Interviewer: The target is a UPF0033 domain-containing protein from Actinomycetota: MTDAPTGREVAVEVDASGMSCPMPVIELAKAVEGVAVGQIVRLLATDPAAKVDVPVWCRMQRQELTGQVERDRVWHFEVRRAH

The starting binder is a nanobody: EVQLLESGGGEVQPGGSLRLSCAASGFTFSDYLMSWYRQAPGKQREWVSTIRMKHRAYYAESVKGRFTISRDNAKNTLYLQMSSLRAEDTAVYYCAATKKRGNYTIIRSEGYVDYWGQGTLVTVKP

Here is the predicted structure of the unmutated complex.
Amino acid sequence: MTDAPTGREVAVEVDASGMSCPMPVIELAKAVEGVAVGQIVRLLATDPAAKVDVPVWCRMQRQELTGQVERDRVWHFEVRRAH
Amino acid sequence: EVQLLESGGGEVQPGGSLRLSCAASGFTFSDYLMSWYRQAPGKQREWVSTIRMKHRAYYAESVKGRFTISRDNAKNTLYLQMSSLRAEDTAVYYCAATKKRGNYTIIRSEGYVDYWGQGTLVTVKP
Repeated sequence: MTDAPTGREVAVEVDASGMSCPMPVIELAKAVEGVAVGQIVRLLATDPAAKVDVPVWCRMQRQELTGQVERDRVWHFEVRRAH
Repeated sequence: EVQLLESGGGEVQPGGSLRLSCAASGFTFSDYLMSWYRQAPGKQREWVSTIRMKHRAYYAESVKGRFTISRDNAKNTLYLQMSSLRAEDTAVYYCAATKKRGNYTIIRSEGYVDYWGQGTLVTVKP
């Protein structure tokens, strides 16, 4: 398996495993600012709060949450920079 | 001095195969993500594939299933095995190195590339 779980080309992957709220969302925000519009950031998080915080952040910041899956107690979020 | 030297380019018939190599020196190879980019005549350079220090690989949709990226950290060498070649694969292929940045992995952002090779030409004849 050589591709992202959603089949989309990820530009940057950010490992926020082991970080507590609010750090995973802060790391996501920094990475999204660093990619071109239309590119995808994958965020890895283990804090259960991220399951709520990441979708909320995407809605409030008008970024696109294109996927989320859990593997081995790690949540993988894929977020496309919309603007 | 950092050096990335590509080799293995040449002419090939459609459906054929080539293996590209990139010999690296002047930096700690195992600390870098390694990538292939290509530039066809008159087009912008485009990302082809990236391999992480721990060998996880990523591919552009246009080459998935046909190209295989690999690396040999002991020999400081990056490889691209190209199969089922098509005319649209004709391009100059560039080796690229991107240093790991903390908890970030830069897979396909050309602006983060630290070192580029000079390129090797692959021509797929009609």

How does it sit?

Designer: Every structure and outcome here is a computational prediction, not a measurement. The binder's CDR3 runs along a target strand, pairing backbones with target A11, E13 and D15, while binder Y104 reaches a neighbouring helix. Numbering is sequential along each chain; the target residues we discuss run up to 42, and the binder's start at 47. Each round is compared with the parent, the best design so far.

Interviewer: Which way does Y104->F shift affinity?

Designer: Upward, by prediction, so this becomes the parent. Tyrosine packs against target V14 and A31 and hydrogen-bonds to the E27 backbone. Phenylalanine gives up that bond but adds V12 and K30, suggesting that this largely nonpolar patch prefers a plain ring.

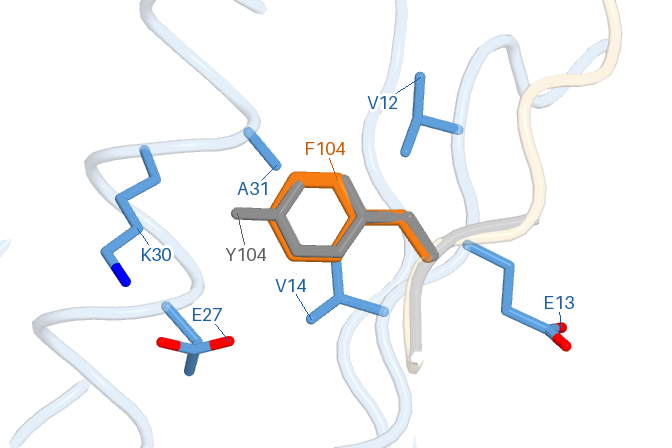
Y104->F, old side chain gray and new orange, with target residues including V14, K30 and A31 in blue. Only one of the repeated predictions is pictured each time, with dashes for its possible hydrogen bonds; the text goes by what most predictions agree on, which may be fewer bonds.

Interviewer: Does N103->H + Y112->T favour binding?

Designer: It is predicted to disfavour it strongly. In the parent's CDR3, N103 hydrogen-bonds to target D15 and E27, and Y112 rests against G34. The variant has no reliable placement, so contacts cannot apportion blame.

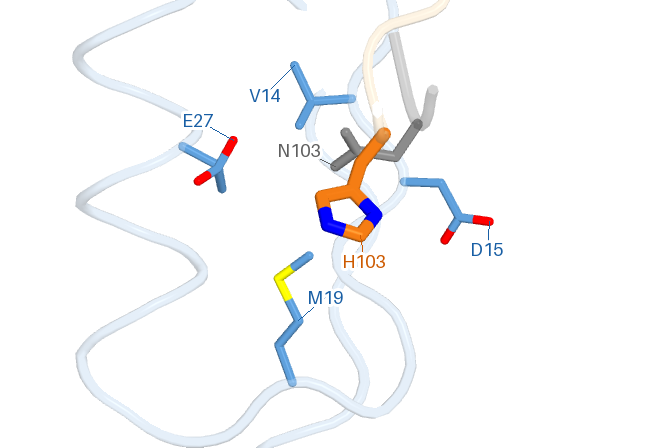
N103->H beside target D15, M19 and E27.

Interviewer: Is the effect of F104->I positive, negative or null?

Designer: Negative for predicted affinity. The ring spans the target's strand and helix, whereas isoleucine only grazes V12, E13 and V14, probably lacking the reach.

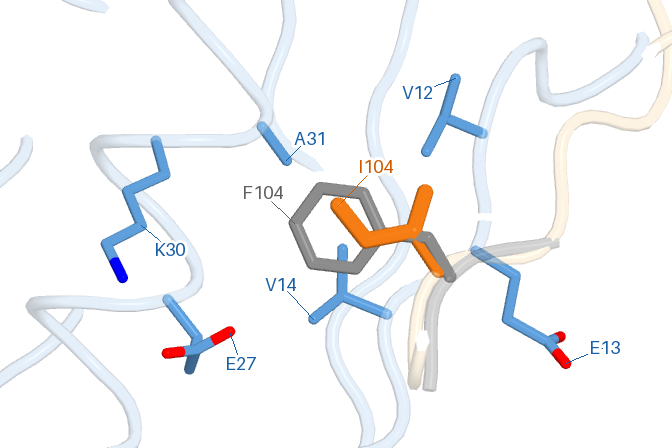
F104->I beside target V12, V14 and A31.

Interviewer: Does M53->S + R108->N improve affinity?

Designer: Yes, predicted affinity improves, and both replacements carry forward. Position 53, in CDR2, makes no lasting contact either way. Position 108 loses its salt bridge to target E9 and its packing, but keeps backbone bonds to A11 and Q39. Meanwhile, binder R56 and Y58 engage target E13. This round alone cannot divide the credit.

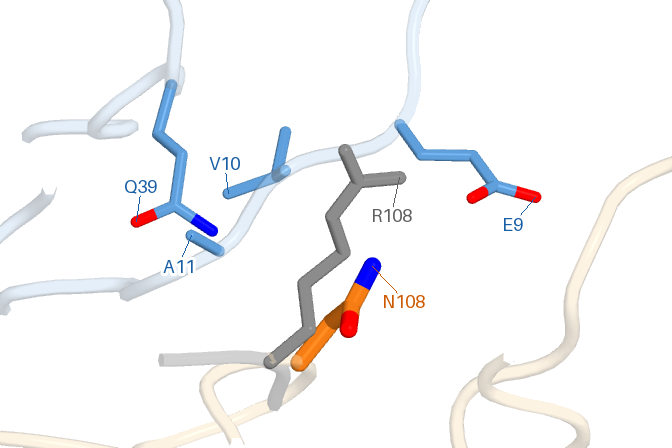
R108->N beside target E9, V10, A11 and Q39.

Interviewer: With Y58->L + F104->L, is the complex more or less stable?

Designer: Much less stable, as modelled. In CDR2, leucine loses tyrosine's hydrogen bond and packing with target E13. L104 touches V12 and V14 but misses the helix. Either lost ring could matter.

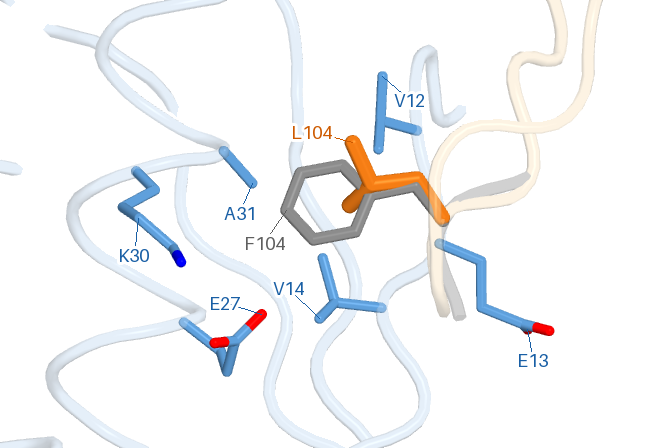
F104->L beside target V12, V14, K30 and A31.

Interviewer: Where does N103->G move affinity?

Designer: Sharply downward, in the prediction. Glycine keeps the backbone pairing with target D15 but loses the other D15 contacts and the E27 hydrogen bond. Backbone pairing alone seems insufficient here.

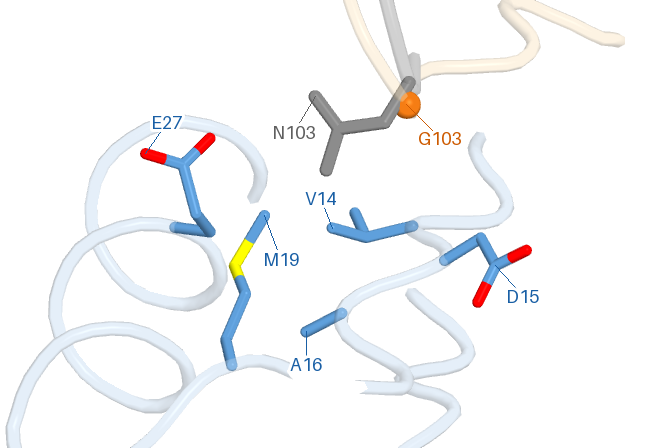
N103->G beside target D15 and E27.

Interviewer: Does N103->V + T105->L favour or disfavour binding?

Designer: It disfavours predicted binding. Both backbone pairings survive. Valine trades asparagine's side-chain hydrogen bonds for packing against target E27, and leucine adds contact with E13. Their effects cannot be separated.

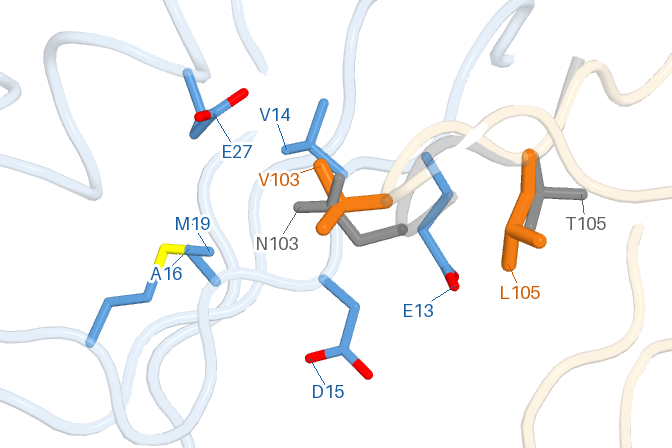
N103->V + T105->L beside target E13, D15 and E27.

Interviewer: What effect does I107->F have?

Designer: A strongly negative one on computed affinity. Isoleucine packs against target V10; phenylalanine spreads across V10 through E13, while binder framework residue W47 loses contact with E9. The extra bulk may disturb how the binder sits.

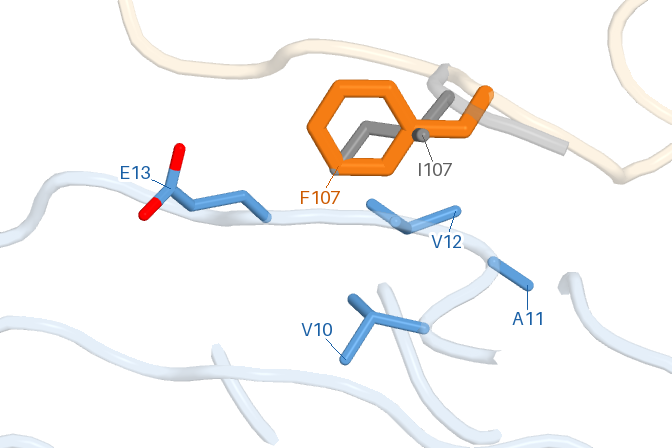
I107->F beside target V10, A11, V12 and E13.

Interviewer: Does affinity improve with F104->Y + T105->H?

Designer: No, predicted affinity drops steeply. Tyrosine exchanges target K30 for V12, and histidine keeps the backbone bond to E13. The earlier comparison favours phenylalanine at 104, but these modest contact changes do not explain so large a drop.

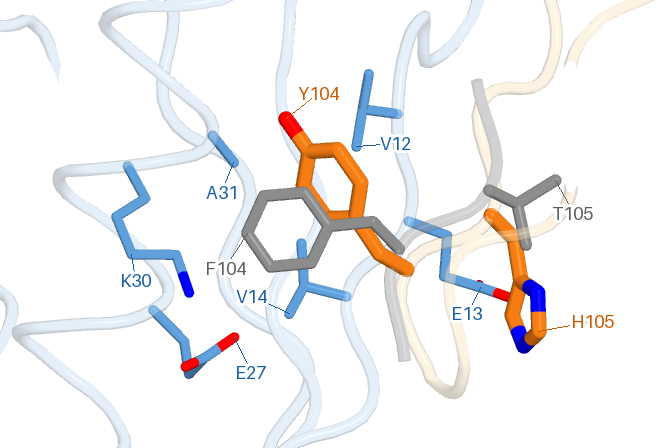
F104->Y + T105->H beside target E13, V14 and A31.

Interviewer: Would T105->K make the complex more or less stable?

Designer: Far less stable, by prediction. Lysine keeps the backbone bond and lies against target E13, but binder R56 loses its salt bridge there, and Y58 its hydrogen bond and packing. Despite its complementary charge, lysine seems to crowd out better partners.

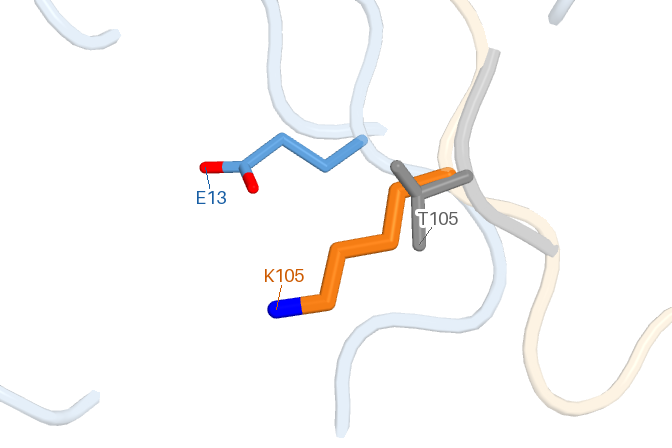
T105->K beside target E13.

Interviewer: Which way does F104->I shift affinity in the current parent?

Designer: Far downward, as computed. Isoleucine retains only target V14, losing K30 and A31, and binder N103 loses its bond to E27. The ring again appears to secure the helix side.

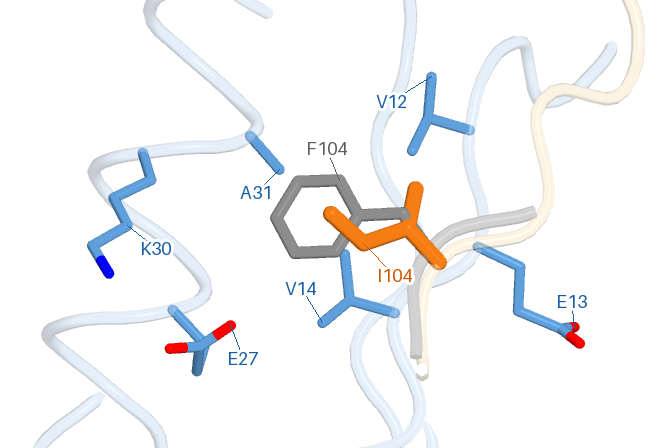
F104->I beside target V14, E27, K30 and A31.

Interviewer: Does N108->R favour binding?

Designer: It is predicted to disfavour it. Arginine regains its packing and the salt bridge to target E9, but the Q39 bond goes, and binder I106 leaves target V12. Since S53 stays, this isolates a preference for asparagine, perhaps because the loop lies better.

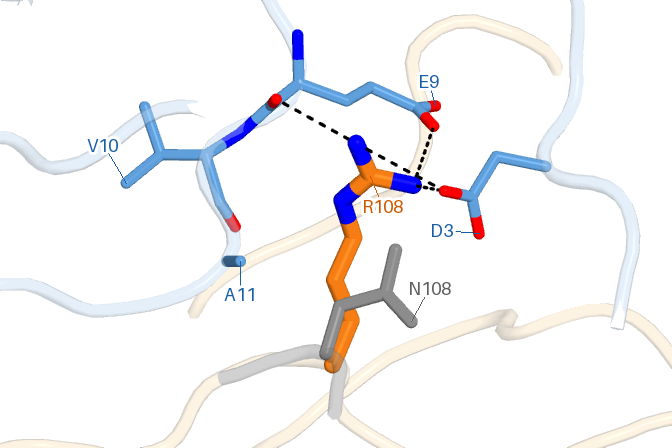
N108->R beside target E9, V10 and A11.

Interviewer: Is R56->N + I107->D positive, negative or null?

Designer: Strongly negative in the prediction, with no dependable pose. The parent's R56 pairs with target E13, and I107 covers V10. Removing a positive charge and adding a negative one near an acidic strand plausibly hurts, though neither replacement is isolated.

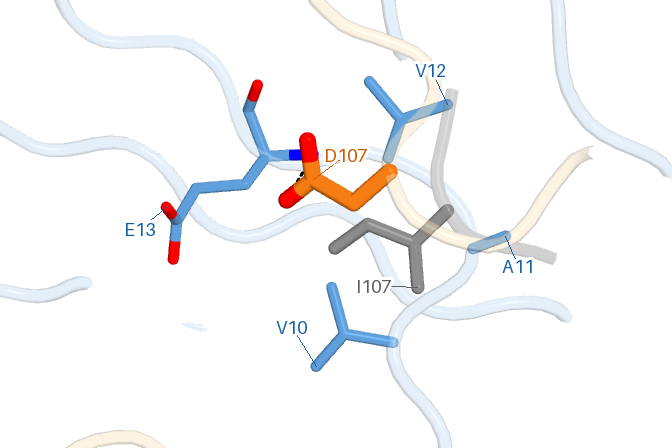
I107->D beside target V10, A11 and E13.

Interviewer: Does N103->H alone improve affinity?

Designer: No, expected affinity drops. Histidine keeps the backbone pairing and touches target D15 and M19, but asparagine's side-chain hydrogen bonds disappear, and binder F104 loses K30. The new packing apparently falls short of compensating.

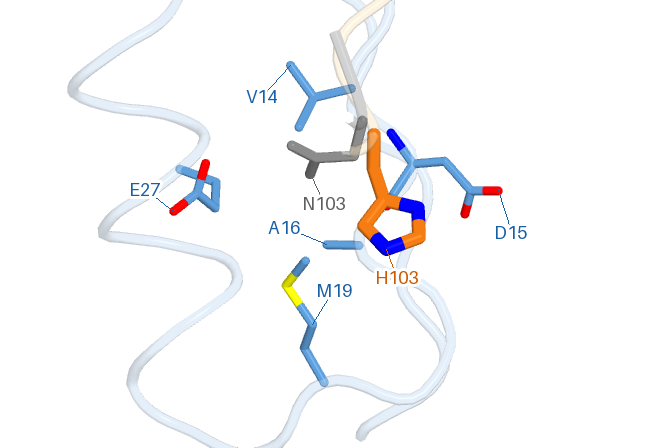
N103->H beside target D15, M19 and E27.

Interviewer: Is the complex more or less stable with S109->I?

Designer: Much more stable, as modelled, and this becomes the parent. Serine, in CDR3, only brushes target Q39; isoleucine settles against A11 and V35, probably burying nonpolar surface. Binder I107 gains A11 and V12, while N108 exchanges its backbone bonds for a hydrogen bond to the V10 backbone.

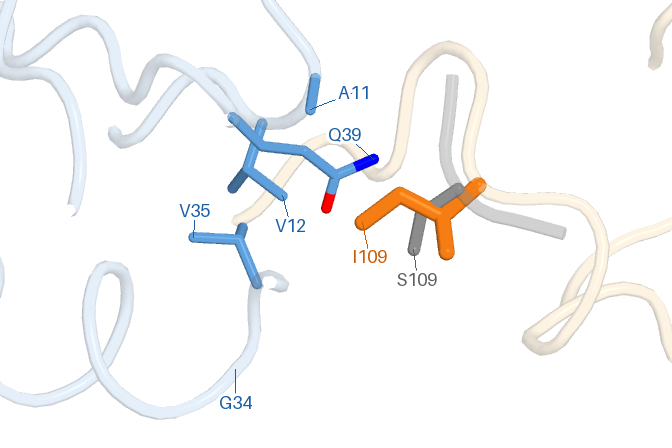
S109->I beside target A11, V35 and Q39.

Interviewer: In which direction does N103->I move affinity?

Designer: Neither; predicted affinity is about unchanged, and the parent stays. Isoleucine keeps the backbone pairing and contacts target V14, D15, M19 and E27. Packing this broad may offset the lost side-chain hydrogen bonds.

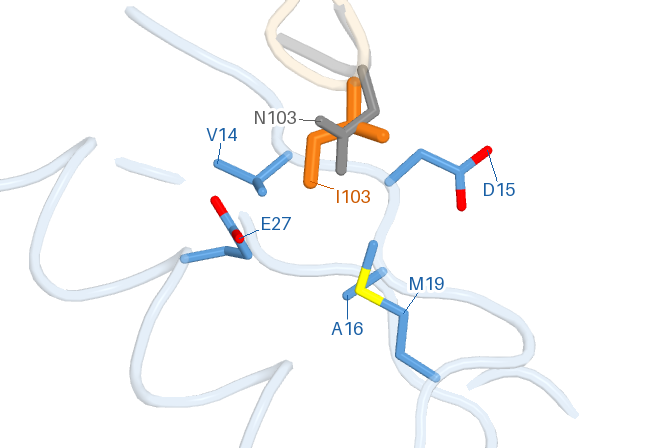
N103->I beside target V14, D15, M19 and E27.

Interviewer: Does I109->N favour or disfavour binding?

Designer: It strongly disfavours modelled binding. Asparagine leaves target A11 and V35 and merely skims Q39, while binder I107 loses its packing with A11 and V12. Like serine, it seems too polar for this patch.

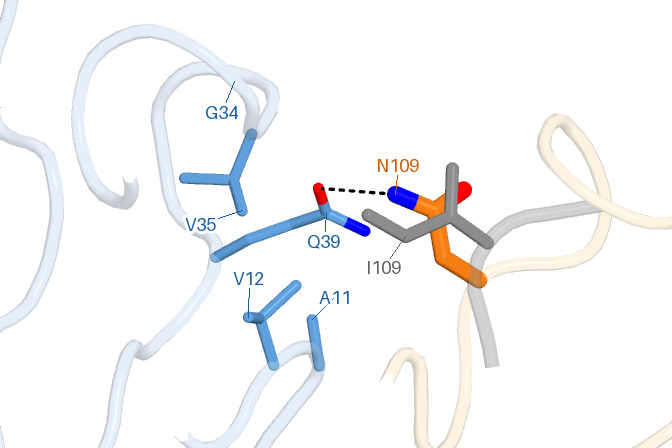
I109->N beside target A11, V35 and Q39.

Interviewer: What is the effect of I107->H?

Designer: Strongly negative, by prediction. Isoleucine covers target V10, A11 and V12, whereas the histidine variant cannot be placed with confidence. A polar ring presumably suits that surface poorly.

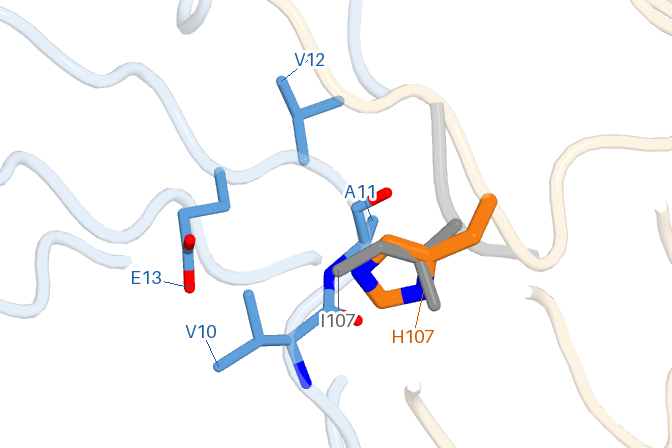
I107->H beside target V10, A11 and V12.

Interviewer: Does T105->M + Y112->T improve affinity?

Designer: No, computed affinity falls sharply. Methionine adds packing against target E13, but threonine loses Y112's hydrogen bond to the G34 backbone. Binder I106 and I107 also lose V12, and I109 loses V35. Either replacement could be responsible.

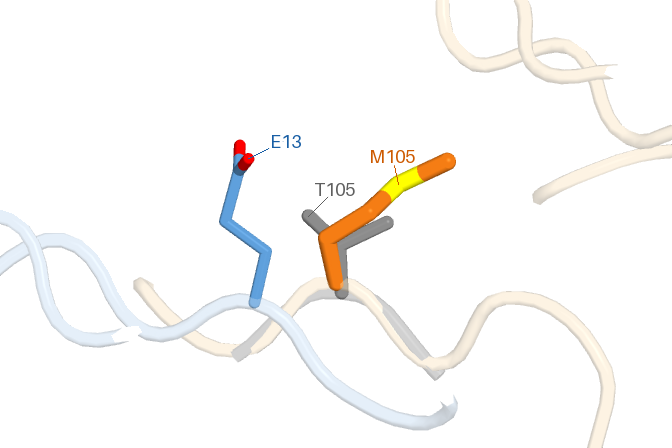
T105->M beside target E13.

Interviewer: Which design ranks best overall?

Designer: The one carrying M53->S + Y104->F + R108->N + S109->I, which has a confidently modelled interface and is predicted to bind far better than the start: EVQLLESGGGEVQPGGSLRLSCAASGFTFSDYLMSWYRQAPGKQREWVSTIRSKHRAYYAESVKGRFTISRDNAKNTLYLQMSSLRAEDTAVYYCAATKKRGNFTIINIEGYVDYWGQGTLVTVKP

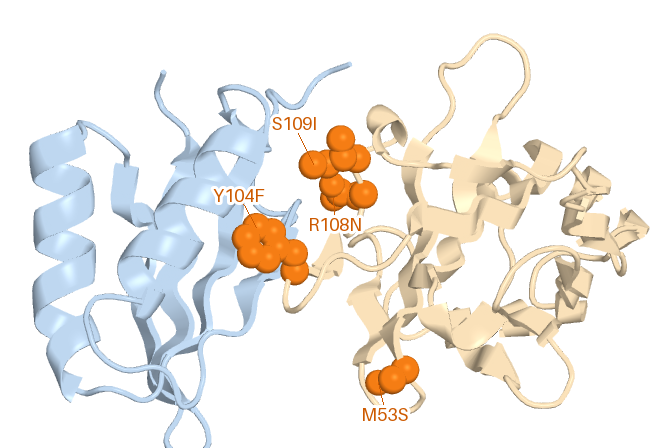
The whole final complex, target pale blue and binder pale orange, with side chains that differ from the start as orange spheres.

Interviewer: What does this target want from a binder?

Designer: The predictions favour a CDR3 that pairs with the target strand and covers the nonpolar surface alongside it. That means phenylalanine at 104 to bridge strand and helix, isoleucine at 107 over target V10 to V12, and isoleucine at 109 against A11 and V35. Position 103 accepts either asparagine's hydrogen bonds or isoleucine's broad packing, and 108 prefers asparagine to arginine. A small threonine at 105 appears to leave target E13 available to binder R56 and Y58.

They argue against glycine or histidine at 103, isoleucine at 104, lysine at 105, rings at 107 and small polar residues at 109. An added contact or salt bridge is best judged together with what its neighbours lose.